# Tuning a minibinder against ComE operon protein 2

A lone tryptophan stands out near the N-terminus of ComE operon protein 2, the target. Its helix, together with a short stretch of strand and loops from both ends of the chain, forms the site for an 89-residue minibinder.

Target sequence: MERISWDQYFMAQSHLLSLRSTCERLMVGATIVRDKRIIAGGYNGSVSGSDHCIDKGCYVIDGHCVRTIHAEINALLQCAKFGVATDGAELYVTHFPCLHCCKSIIQAGIKSVYYATDYKNHSYAVELFQNAGIHVEKVELEQVAIELIPKQ

Starting binder: DEEMIEEMRRVAEEVYEEFGDRVKLELLYLRNPKNPDESFGVLFVFPENDDDGQPLFTVIFYADGDVGVILRDPDGKNRVVRTVRRAQQ

A model of the two together, with the target as the first chain:
């Protein structure tokens, strides 16, 4: 008998990935799942070969750090880079997707979006998900930092 | 919940004792802000040299004190292999 839902388990994986984020403003993690398999993951970080926010600080334009690629996009791009189909898959992300990510998620054929934390929740993004027939659901979780137990 | 976090640390120590330097551990405490009694802890156990974000196994700590283990099958699916109620005296 299963005690934890798969939704909570995959969202926990997304929270774990967010700990690897190089963004000083917001740590976001995302996991792409098909048939109870994690097929891709991502966190917000700098473009490959470029400086990270944690090393050089955020490069902010109009209140937004432009140095990083969003977790959702990095997860989708991992699928593209390694030849893994995203159509019909599920996305678990720690924060509600921004408008640009919403469009990419829809065009990638993602059928369900689960998010843990409200984050701006742009009304047009909500409308786009609804019009596309994508299941969107809040998995009400909040990560609390836990000190890691070091190896001896 | 400090009691759950202490239990997670104790189990993490047991994993370190069994596996030593062959694993890396990550601990999360996830809280349901609308219902704190539905909070849970997660201990991810990764291979030392494999950083692809997929654990060897995962330990789930339920708010009621039960503990579960999730393994990855050879076909790549995640399955709950067992749920074990913690015995407390």
């Amino acid at each position: 008998m299963e005690r934890i839902s798969w939704d909570q388990y995959f969202m926990a994986q997304s929270h774990l990935l967010s700990l690897r984020s190089t963004c000083e403003r917001l740590m976001v993690g995302a996991t792409i799942v098909r048939d109870k398999r994690i097929i891709a993951g991502g966190y917000n970080g700098s473009v490959s070969g470029s400086d990270h926010c944690i090393d050089k600080g955020c490069y902010v334009i109009d209140g937004h750090c432009v140095r990083t690629i969003h977790a959702e996009i990095n997860a989708l791009l991992q699928c593209a880079k390694f030849g893994v189909a995203t159509d019909g898959a599920e996305l678990y992300v720690t924060h509600f997707p921004c408008l640009h990510c919403c469009k990419s998620i829809i065009q990638a054929g993602i059928k369900s979006v689960y998010y843990a934390t409200d984050y701006k929740n742009h009304s047009y993004a909500v409308e786009l998900f609804q019009n596309a027939g994508i299941h969107v659901e809040k998995v009400e979780l909040e990560q609390v930092a836990i000190e890691l137990i070091p190896k001896q | 919940d400090e009691e759950m976090i202490e239990e997670m640390r104790r189990v993490a120590e047991e994993v370190y004792e069994e596996f030593g330097d062959r694993v890396k551990l990550e601990l999360l405490y996830l809280r349901n802000p609308k219902n704190p009694d539905e909070s849970f802890g997660v201990l991810f156990v990764f291979p030392e040299n494999d950083d692809d974000g997929q654990p060897l196994f995962t330990v789930i700590f339920y708010a009621d004190g039960d503990v579960g283990v999730i393994l990855r099958d050879p076909d790549g699916k995640n399955r709950v292999v067992r749920t074990v109620r913690r015995a407390q005296q």

All structures and outcomes here are computed, and none has been confirmed by experiment. Each candidate mutates the running best, initially the starting binder.

## F40I

What follows when isoleucine replaces phenylalanine in binder strand 2?

Prediction: Predicted affinity decreases sharply. F40 rests against target I4, Q8, A12 and L141, whereas the candidate cannot be placed reliably. A smaller, branched side chain probably fails to span this patch.

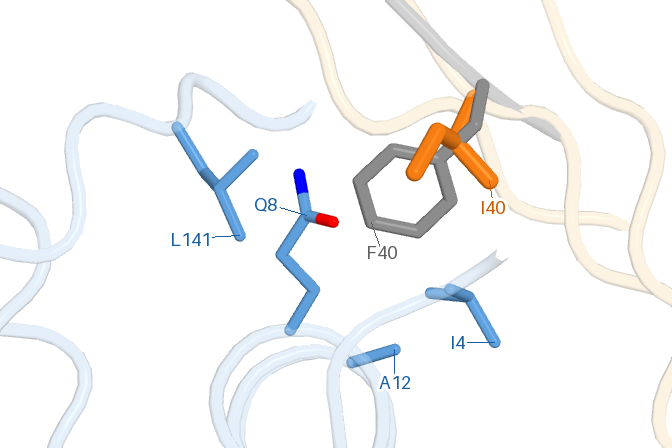
F40I beside target I4, Q8, A12 and L141, with the old side chain gray, the new one orange and target residues blue. Only one of the repeated predictions is pictured each time, with dashes for its possible hydrogen bonds; the description keeps to bonds found in a majority of the models.

## F44Y

How does a hydroxyl on another strand 2 phenylalanine affect the binder?

Prediction: Predicted affinity is far lower, and no dependable complex emerges. F44 lies against target A12, Q13 and L16, where the added hydroxyl may be crowded or lack a partner.

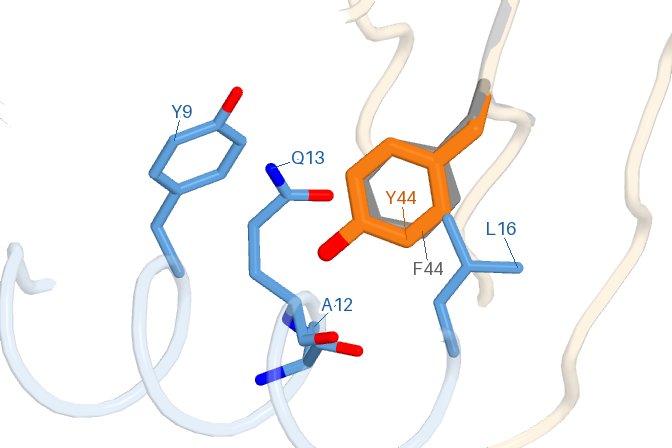
F44Y with target Y9, A12, Q13 and L16.

## D64Q+D66N

What if acids in a binder loop and strand 4 become amides?

Prediction: Predicted affinity decreases steeply. Neither aspartate has a steady target partner, so contacts do not explain why the binder's placement becomes uncertain. Their charge may help attract nearby target R3.

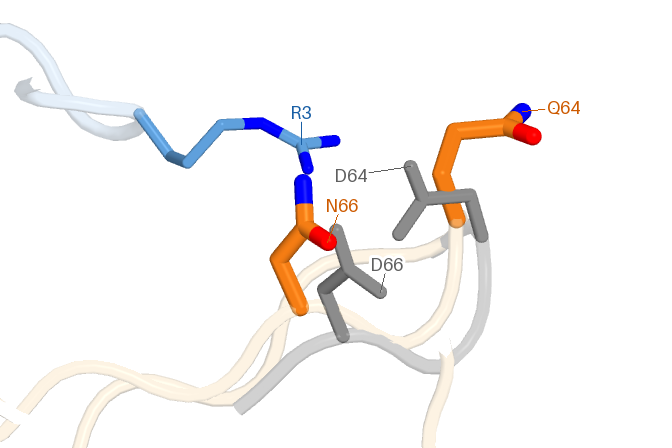
D64Q+D66N near target R3.

## R31Y+G76P

How does the binder fare with tyrosine in strand 1 and proline in strand 5?

Prediction: Predicted affinity is much lower, with no trustworthy arrangement. R31 holds target E142 through a backbone hydrogen bond and a salt bridge, while G76 grazes target R37. Tyrosine cannot supply the charge and proline may distort the strand; either could be responsible.

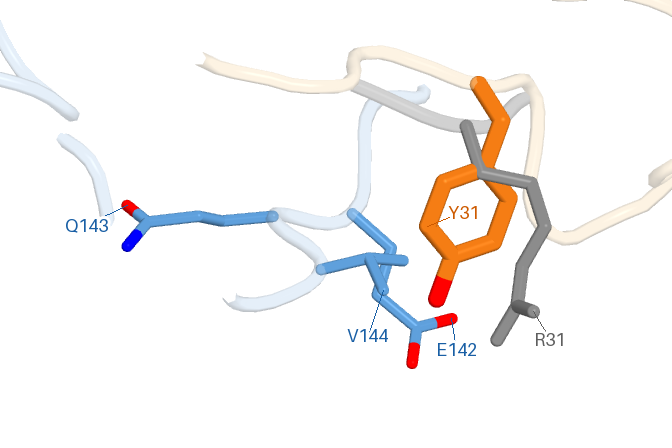
R31Y with target E142, Q143 and V144.

## T58S

What does removing a methyl group in binder strand 3 do?

Prediction: Predicted affinity increases, making this the running best. Serine, like threonine, touches and hydrogen-bonds to target Y9, so the methyl seems dispensable. Elsewhere, binder I5 meets target I146 and binder Y16 leaves target I149, but the contacts give no clear cause for the gain.

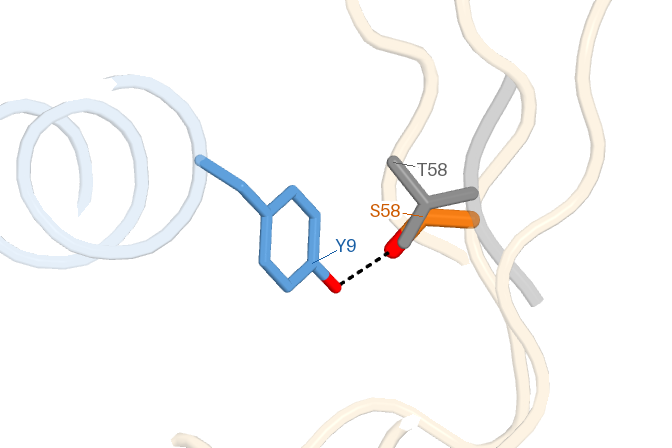
T58S beside target Y9.

## T83Y

What happens when a threonine in binder strand 5 becomes tyrosine?

Prediction: Predicted affinity decreases greatly, and the complex becomes uncertain. T83 only brushes target R3, which explains little, though the ring may be too bulky here.

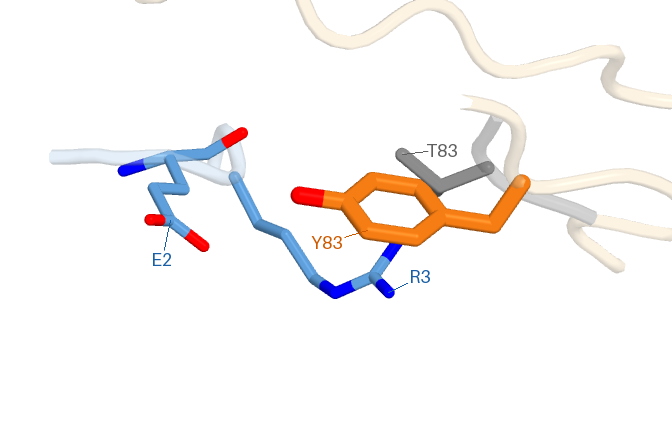
T83Y near target E2 and R3.

## E26I

Does it matter if a glutamate in binder strand 1 turns hydrophobic?

Prediction: Predicted affinity is about the same, so E26 stays. Isoleucine retains target L16 and reaches I146, and binder Y16 regains target I149 and P150. Losses elsewhere, including binder L28 against target H15, may offset these gains.

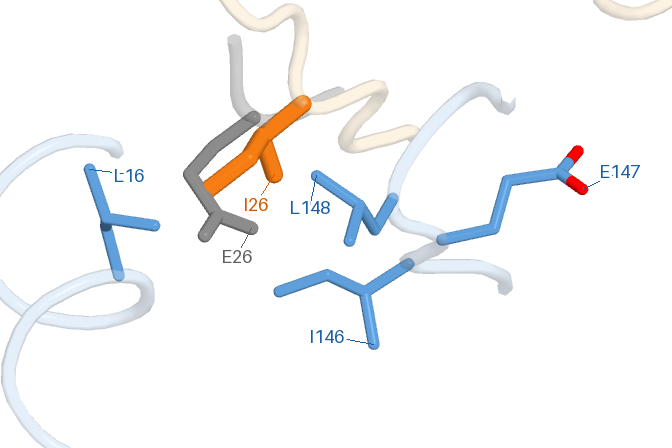
E26I with target L16, I146, E147 and L148.

## Y29W

What comes of a larger ring in binder strand 1?

Prediction: Predicted affinity is essentially unchanged, and Y29 is retained. Tryptophan keeps the packing and backbone hydrogen bond with target V144 but loses I146. Backbone pairing may matter more here than the choice of ring.

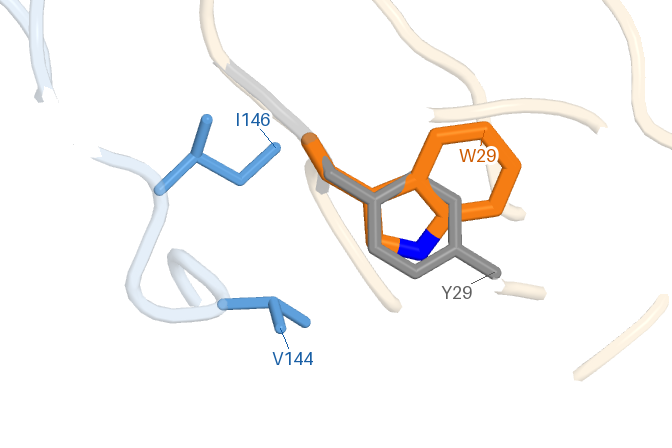
Y29W beside target V144 and I146.

## A12P+R31K

How do proline in binder helix 1 and lysine in strand 1 fare together?

Prediction: Predicted affinity is far lower, without a reliable placement. Binder A12 scarcely reaches target I149, but proline could disrupt its helix. Lysine keeps the charge yet may not reproduce arginine's salt bridge to target E142. The effects cannot be separated.

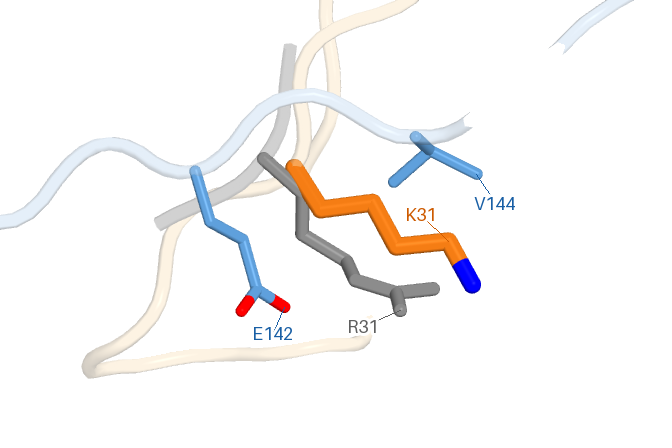
R31K with target E142 and V144.

## Y16V+G68E

What results from valine in binder helix 1 and glutamate in strand 4?

Prediction: Predicted affinity is higher, and both mutations join T58S in the running best. Y16 only skims target K151 at this stage, and valine has no steady partner. Unlike glycine, E68 lightly touches target R3 and I4. Attraction to R3 may help, but these faint contacts single out neither mutation.

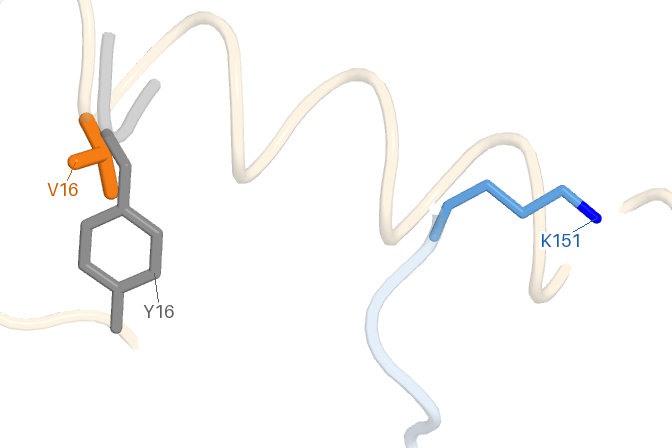
Y16V near target K151.

## E13R+L30V

What if a charge reverses in binder helix 1 while a strand 1 leucine shortens?

Prediction: Predicted affinity decreases. L30 nestles among target A12, H15, L141 and Q143, whereas valine reaches only L141. Arginine gives up E13's glancing contact with target K151. The lost packing seems the likelier cause, although it is not tested alone.

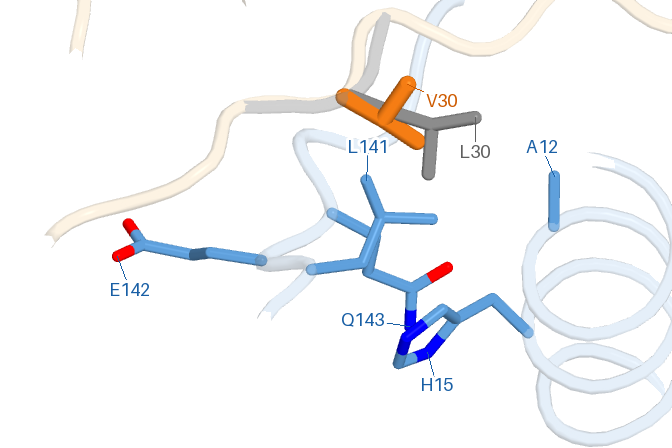
L30V with target A12, H15, L141 and Q143.

## L30R+E68N

What about arginine at that strand 1 position, with asparagine in strand 4?

Prediction: Predicted affinity decreases sharply, leaving no credible complex. Arginine probably buries a charge where L30 meets target A12 and L141. Asparagine also removes the negative charge near target R3, which may contribute.

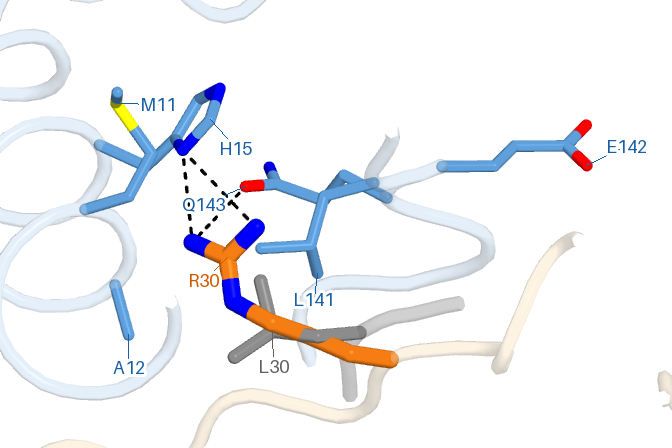
L30R with target M11, A12, H15, L141 and Q143.

## Y62H

How does histidine compare with tyrosine in binder strand 3?

Prediction: Predicted affinity is lower. Y62 leans on target R3 and hydrogen-bonds to the backbone of I4. Histidine touches both residues but loses the bond, presumably because its reach is shorter.

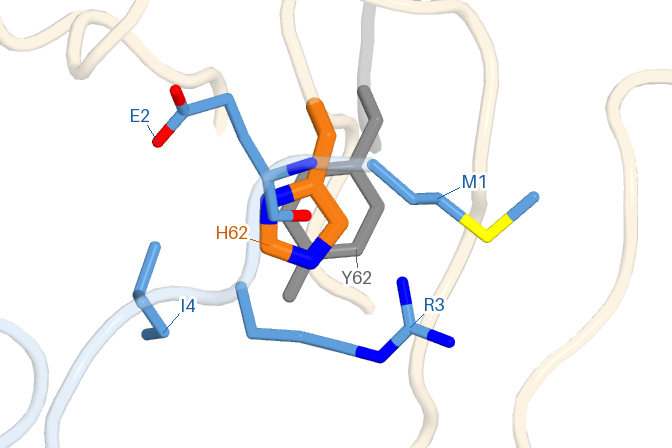
Y62H beside target M1, E2, R3 and I4.

## I60L+T83V

What is the effect of leucine in binder strand 3 and valine in strand 5?

Prediction: Predicted affinity decreases. I60 spans target I4 and Y9, but leucine keeps only I4. Neither residue at binder position 83 steadily touches the target. Losing Y9 is a plausible cause, though T83V could share the blame.

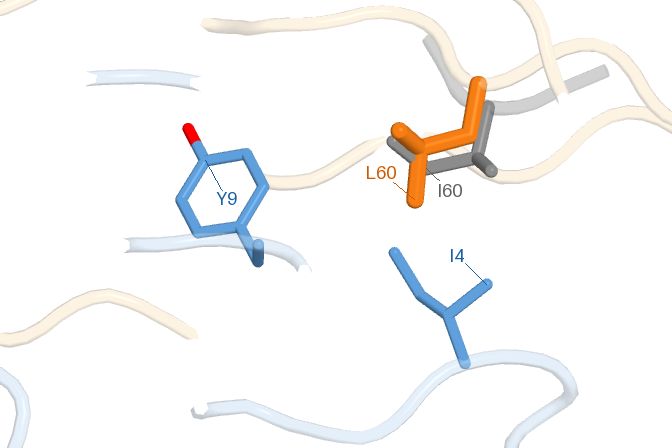
I60L with target I4 and Y9.

## N78Y

What happens when an asparagine in binder strand 5 becomes tyrosine?

Prediction: Predicted affinity increases, and this candidate becomes the running best. N78 touches target W6 and pairs backbones with K36. Tyrosine preserves both, giving up a side-chain bond to K36 while reaching target Y9, F10 and I38 and hydrogen-bonding to Q13. Its ring appears to fill an aromatic hollow while its hydroxyl finds a polar partner.

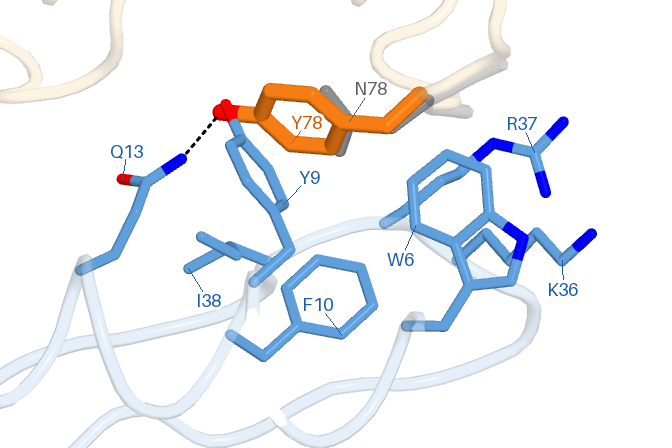
N78Y among target W6, Y9, F10, Q13, K36 and I38.

## D66Y

How does tyrosine compare with aspartate in binder strand 4?

Prediction: Predicted affinity holds roughly level, so D66 remains. Tyrosine still lies against target R3 but forfeits the salt bridge. New hydrogen bonds, from binder N32 to target E140 and binder D37 to target R3, may compensate.

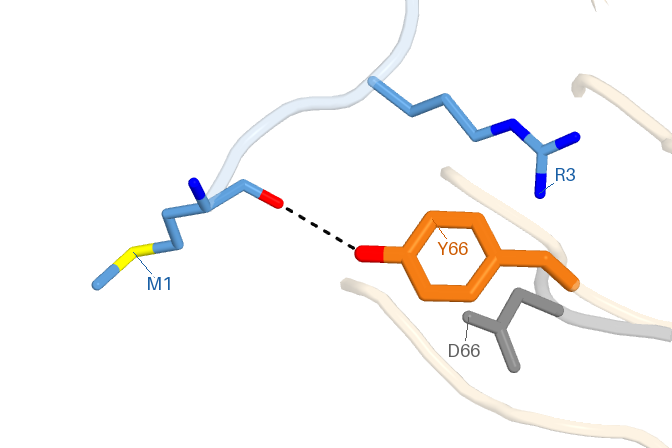
D66Y beside target M1 and R3.

## E13D

What does shortening a glutamate in binder helix 1 do?

Prediction: Predicted affinity shows little change, and E13 is kept. Neither acid makes steady contact with the target, which fits the result.

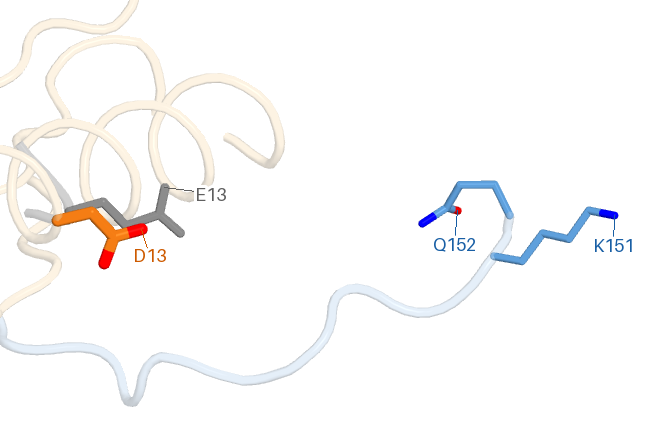
E13D near target K151 and Q152.

## The overall best design

The best design carries Y16V+T58S+G68E+N78Y. Its predicted affinity is far higher than the starting binder's, and its interface is modelled with confidence.

Final binder: DEEMIEEMRRVAEEVVEEFGDRVKLELLYLRNPKNPDESFGVLFVFPENDDDGQPLFSVIFYADGDVEVILRDPDGKYRVVRTVRRAQQ

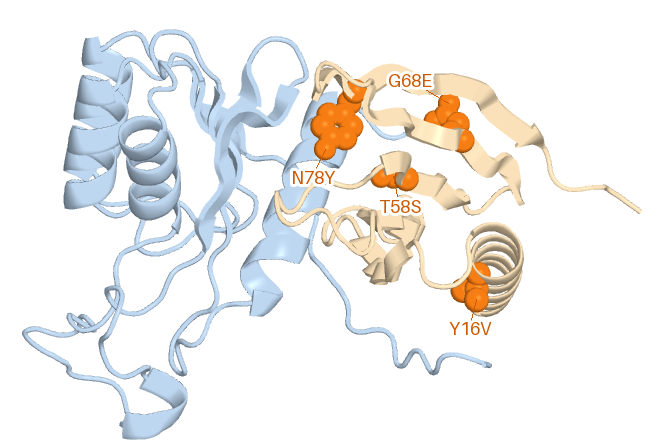
The final complex, target pale blue and binder pale orange, with the side chains of Y16V+T58S+G68E+N78Y as orange spheres.

## What this target wants from a binder

The predictions favor close hydrophobic cover over the target helix: phenylalanine at binder positions 40 and 44, and probably leucine at 30 and isoleucine at 60. Binder Y78 suits the aromatic patch of target W6, Y9 and F10. Hydroxyls are favored where they have partners, as binder S58, Y62 and Y78 do in target Y9, the I4 backbone and Q13, respectively.

Around this core, the favored design pairs the backbones of binder Y29, R31 and Y78 with target V144, E142 and K36. It also sets binder R31 and K34 against target E142 and E140, and acids near target R3, although binder D66 can give way to tyrosine. Binder positions 13, 26 and 29 tolerate the single mutations tried.

The predictions disfavor isoleucine at binder position 40, histidine at 62 and tyrosine at 44 or 83. With less certainty, because the mutations come in pairs, they also discourage shrinking or charging L30, replacing R31, neutralizing D64 and D66 together, and putting proline into helix 1 or strand 5.